A histidine on a helix, neighboring a run of strands, is the landmark of this site on MLP-like protein 329 from Brassicales. The binder was a nanobody, and a script chose its mutations. Every structure and binding outcome here came from computation, not experiment.

Target sequence, possibly a single domain: MATSGTYVTEVPLKGSADKHYKRWRDENHLFPDAIGHHIQGVTVHDGEWDSHEAIKIWNYTCDGKPEVFKERKEIDDENMVITFRGLEGHVMEQLKVYDLIYQFSQKSPDDIVCKITMIWEKRTDDSPEPSNYMKFLKSVVADMDEHVLKA

Starting nanobody: QVQLVESGGGLVQAGGSLRLSCAASGNSSRIVYGGWYRQTPGSQRELVATIFPPEYSPAGNTNYVDSVKGRFTISGDNAKNTVYLQMSSLKPEDTAVYYCNLYFGPSGSDRFYQYWGQGTQVTVSS

The two are predicted to dock like this:
Amino acid sequence: MATSGTYVTEVPLKGSADKHYKRWRDENHLFPDAIGHHIQGVTVHDGEWDSHEAIKIWNYTCDGKPEVFKERKEIDDENMVITFRGLEGHVMEQLKVYDLIYQFSQKSPDDIVCKITMIWEKRTDDSPEPSNYMKFLKSVVADMDEHVLKA
Amino acid sequence: QVQLVESGGGLVQAGGSLRLSCAASGNSSRIVYGGWYRQTPGSQRELVATIFPPEYSPAGNTNYVDSVKGRFTISGDNAKNTVYLQMSSLKPEDTAVYYCNLYFGPSGSDRFYQYWGQGTQVTVSS
């Protein structure tokens, strides 16, 4: 059984890659109003909303289970990539590596794709693979789509 | 050193009420997650109710398992580092050991501090 791995998926979105990238790069404070059934709150612990290496705390519900997650953000403007490096949280009780990578690419004037990459490593052989979290992330990205167009 | 002190359990007749408290003692930062769980012998620990402090979760801050909705209310007091579970209209099926789980968010630290209480028995007689 794999003790570490990488999940990759793509989510088709509408509109401008720049606007979607900005939402994920700088505007996580808008997530609770936009998709409050997934994300109940986001708080900046260190840095600012738009800072490379800002540390943020997320309050969210995955599979009906409210959880907390703390991450450090990395910004790669050249490739339109935002990375959330997992630091602590409920998911980190089972995983010692949990990194979430979002890349936005313009396919045509009104169509973009978000590629989600999850890099993970179990704390123990008994830890479950984090496939439910990938399903959750896909839902978050997909449901944010309509709200990016409104801003 | 943070310790969780659970209180408020005991024996109560069906239809009665109890209020559980989970207080953190010691030098702690602020609560960022609170949960009440329960367990009967031979079963896995079941989530009962959760709370995010409202200043951290403007889009909703409490959640309940279906079997307790409308009967139980979770609440918190961040000034006292305490989480409560108000249980009303108690049924024999609510008999269990109740455990609290708290995460404390960082103040002067990059880490969460997660703690579990030792449990308090609730027994509902028919």

Numbering runs sequentially along each chain rather than by an antibody scheme. All mutations were in the nanobody, and each mutant was compared with the parent, meaning the best design up to that point. The starting design had no reliable pose on the target.

In the S57R mutant, predicted recognition of the target was poorer. Neither serine nor arginine at this CDR2 position gave a trustworthy complex, so no contacts could explain the drop. The starting design remained the parent.

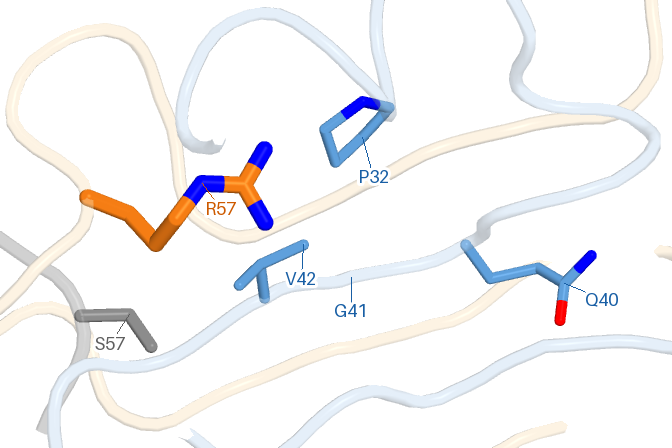
S57R near target P32, Q40, G41 and V42, with the old binder laid onto the new pose, the old side chain gray, the new one orange and target residues blue. Here and below, any dashes link polar atoms that lie close in one sampled model; a bond that most other predictions lack is treated as absent in the text.

After Y33F/F112L, the binder was predicted to bind tighter, and a credible pose emerged. In CDR1, F33 lay against target P66, V68 and H90. In CDR3, L112 rested on target V68, K70 and E88, with a backbone hydrogen bond to E88. Dropping the tyrosine hydroxyl may have suited the largely nonpolar patch, and leucine may have fitted better than a rigid ring, but the two effects could not be separated. This became the parent.

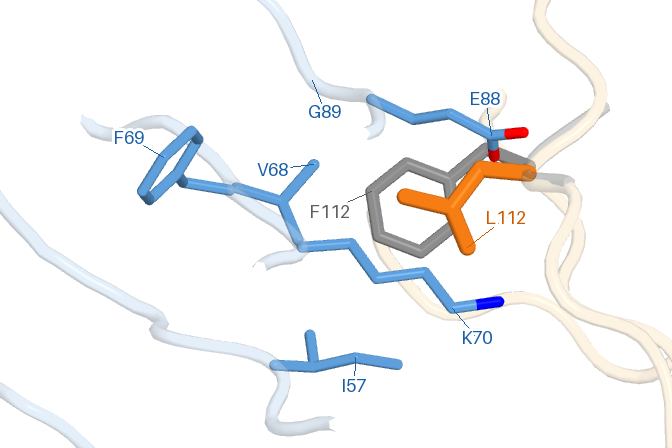
F112L among target V68, K70 and E88.

For Y56D, predicted affinity fell sharply. Y56 in CDR2 had leaned on target T43 and hydrogen-bonded through its backbone to target N59, whereas the mutant could not be placed reliably. Trading a ring for a short, charged side chain apparently cost more than this particular parent could absorb, and the mutation was dropped.

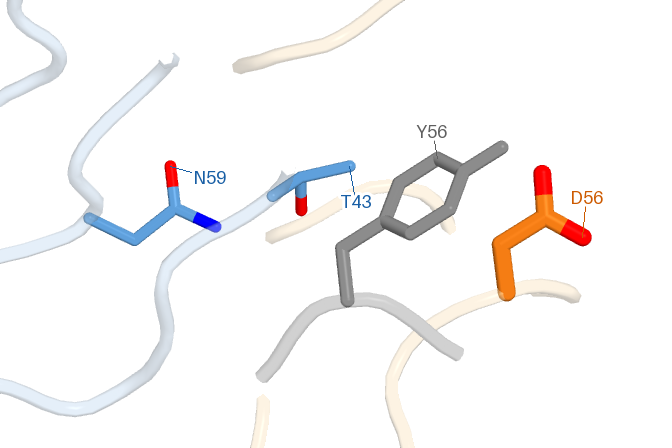
Y56D beside target T43 and N59, overlaid on the parent's pose.

With F52L, modelled recognition was far poorer. The CDR2 phenylalanine had spanned target Q40, N59, P66 and E67, and leucine left no dependable pose. Hydrophobicity alone seemed insufficient where a broad, flat ring had covered the surface. The parent kept F52.

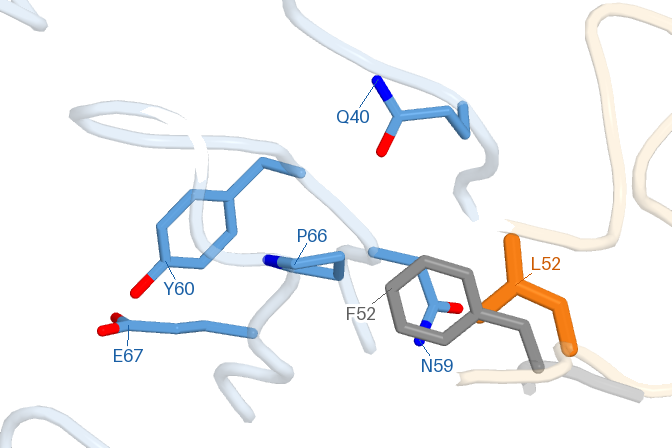
F52L near target Q40, N59, P66 and E67.

After G108Q/R111Q, both in CDR3, the binder was expected to bind about as before. G108 had only grazed target H45, and Q108 made a backbone hydrogen bond to it. Meanwhile R111 had packed against target E88, but Q111 merely brushed K70 and E88, and the binder's L112 lost contact with target V68. Gains and losses may have cancelled, and neither mutation was kept.

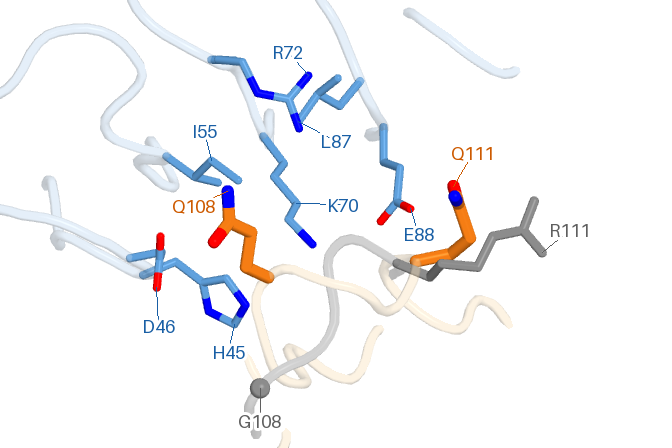
G108Q/R111Q near target H45, K70 and E88.

For F33G, computed affinity dropped steeply. Glycine removed the whole side chain that had covered target P66, V68 and H90, and no convincing complex remained. Lost packing was the likely cause, perhaps along with a floppier CDR1. The parent was unchanged.

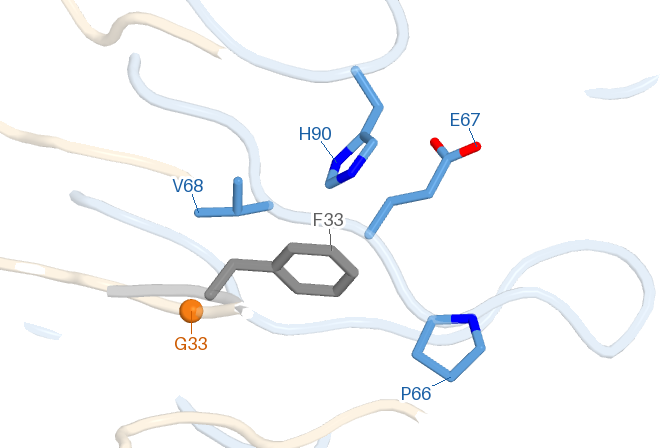
F33G by target P66, V68 and H90, overlaid on the parent's pose.

In the G105L mutant, predicted recognition was much better. The CDR3 glycine had made no lasting contact, while leucine packed against target H45. A histidine ring offers a face for a nonpolar side chain, and replacing glycine may also have steadied the loop. Although the backbone hydrogen bond from binder Y56 to target N59 disappeared, this became the parent.

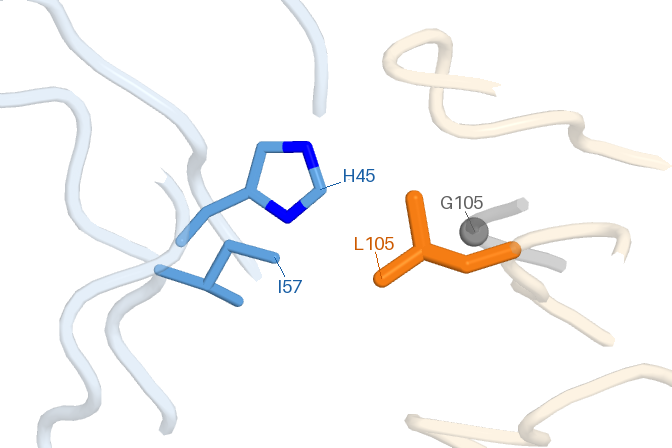
G105L next to target H45 and I57.

After F52M/S57N, the binder was predicted to bind far more loosely. Besides the broad footprint of F52, the parent had S57 touching target Q40 and hydrogen-bonding to target N59. The mutant had no reliable pose. Losing the ring would echo F52L, but the larger asparagine could also have contributed. Both were discarded.

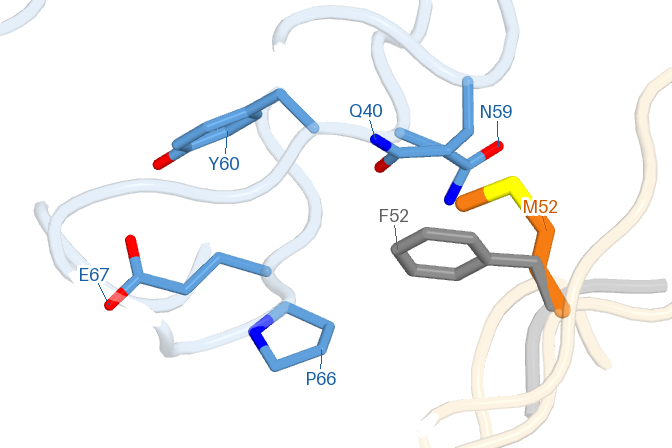
F52M near target Q40, N59, P66 and E67, overlaid on the parent's pose.

For N101S/L105I, in CDR3, predicted affinity fell a long way. N101 had hydrogen-bonded to target H90, and the shorter serine made no stable contact, while I105 still lay on target H45. Binder P58 and A59 came away from target P32 and G36, respectively. New contacts from binder Y56, S57 and D110 to target I57, Q40 and H45 did not compensate. The lost H90 bond was a plausible culprit, though isoleucine's different branching could not be cleared. The parent stood.

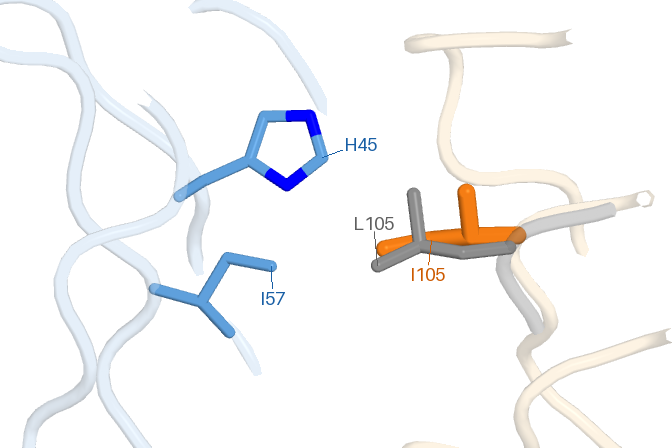
L105I next to target H45 and I57.

With Q114N, modelled recognition was better. The CDR3 glutamine had simply rested against target E93, whereas asparagine hydrogen-bonded to it. Being one methylene shorter probably put the amide where it could donate to the carboxylate. This mutant became the parent.

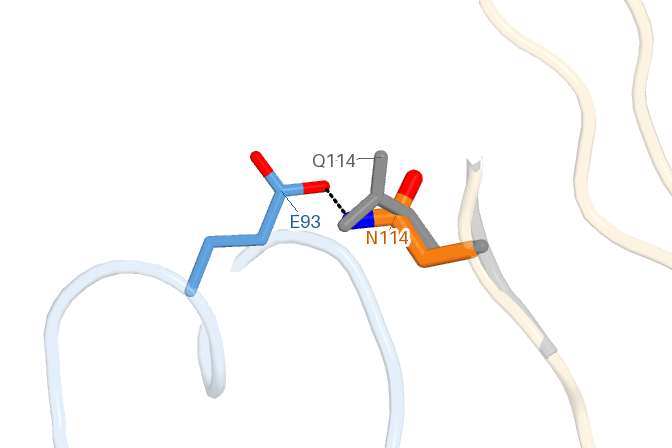
Q114N beside target E93.

After F33A, the binder was expected to bind much more weakly. The packing on target P66, V68 and H90 gave way to an uncertain pose. Alanine is less flexible than glycine yet also failed, which pointed to the missing ring as the problem. F33 stayed.

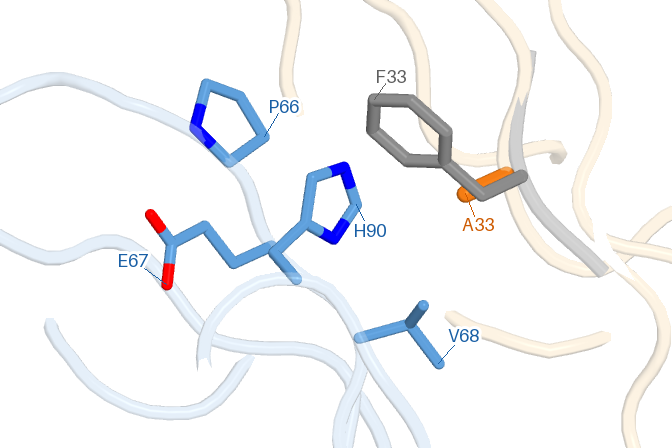
F33A by target P66, V68 and H90.

For F33Q/S57A, computed affinity fell heavily. Q33 still touched target V68 and replaced the ring's other packing with hydrogen bonds to target H90 and the P66 backbone. A57 kept contact with target Q40 but lacked serine's bond to N59. Binder V32 gained a backbone bond to target N59, but binder N101 lost its bond to H90, and Y103 lost its V68 packing and its bond to the G89 backbone. New hydrogen bonds seemed a poor trade for the existing network, though neither mutation could be blamed alone. Neither was kept.

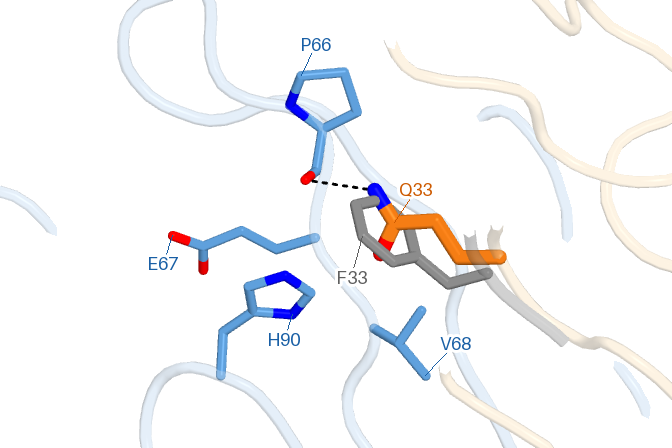
F33Q by target P66, V68 and H90.

In the V32D mutant, predicted recognition was far poorer. The CDR1 valine had lightly touched target I57, N59 and V68. Aspartate made a backbone hydrogen bond to N59, while the binder's framework W116 lost its bond to target E93. A charge beside two hydrophobic target residues was probably costly to strip of water. The parent kept valine.

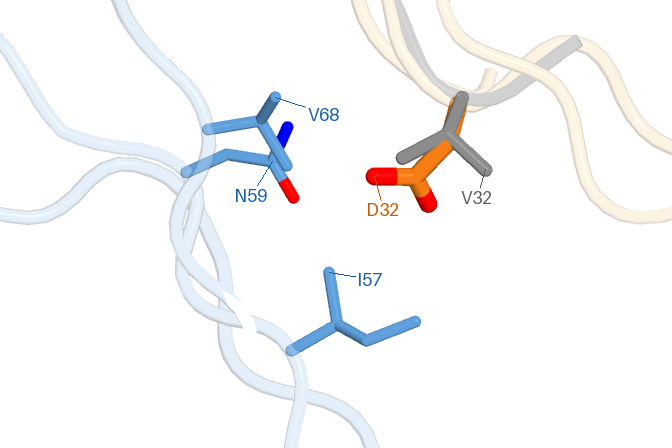
V32D near target I57, N59 and V68.

After R30K/Y103D, the binder was predicted to bind far more loosely, with no dependable pose. R30 in CDR1 had had no persistent contact. Y103 in CDR3 had packed on target V68, G89 and H90 and hydrogen-bonded to E93 and the backbones of G89 and H90. That made Y103D the likelier cause, especially as it would put a negative charge near E93, but it was not tested alone. The pair was dropped.

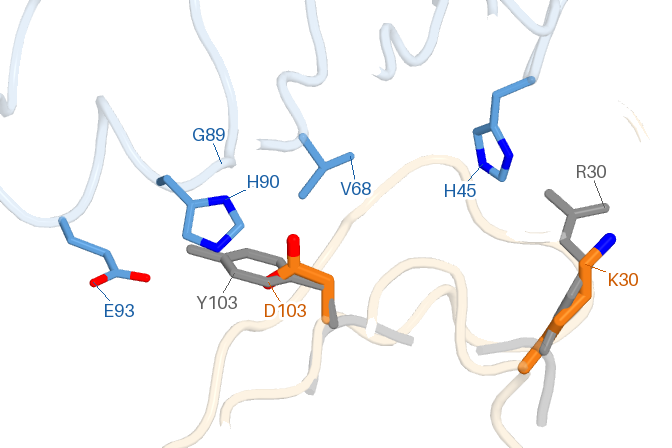
R30K/Y103D with target V68, G89, H90 and E93, overlaid on the parent's pose.

For Y56D, now on the parent carrying G105L and Q114N, predicted affinity rose. Y56 had regained its backbone bond to target N59 in this parent, and D56 kept both that bond and the contact with target T43. Binder N114 added packing on target E93, while F52 lost contact with target Q40. These shifts did not clearly explain the gain. Perhaps firmer CDR3 anchoring let the same mutation that had failed earlier be accommodated. It was kept.

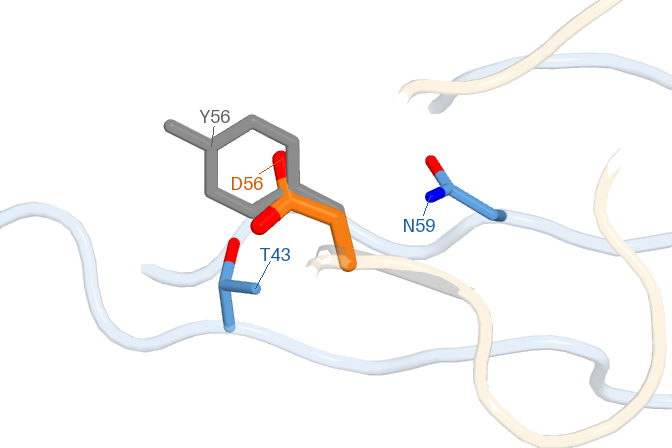
Y56D beside target T43 and N59.

That mutant, Y33F/Y56D/G105L/F112L/Q114N, was the best overall, with a confidently modelled interface and far stronger predicted binding than the start.

Final nanobody: QVQLVESGGGLVQAGGSLRLSCAASGNSSRIVFGGWYRQTPGSQRELVATIFPPEDSPAGNTNYVDSVKGRFTISGDNAKNTVYLQMSSLKPEDTAVYYCNLYFLPSGSDRLYNYWGQGTQVTVSS

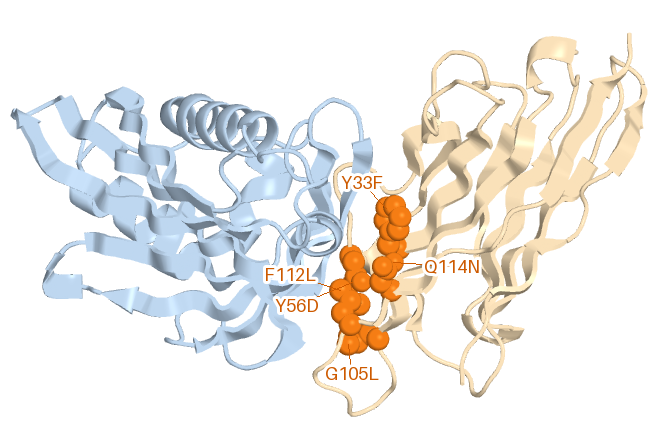
The final complex, with the target pale blue, the binder pale orange and side chains that differ from the start as orange spheres.

The predictions favored covering the target's P66, V68 and H90 region with aromatic rings, supplied by binder F33, F52 and Y103. They also favored leucines at binder 105, on target H45, and at 112, over target V68, K70 and E88. Around that packing, the best design placed short hydrogen-bonding side chains: binder S57 to target N59, N101 to H90 and N114 to E93, which binder Y103 and W116 also engaged. The models argued against shrinking F33, replacing the F52 ring, or putting aspartate at binder 32 and probably 103. Binder 56 depended on context, with aspartate favored only after the rest of the interface had improved.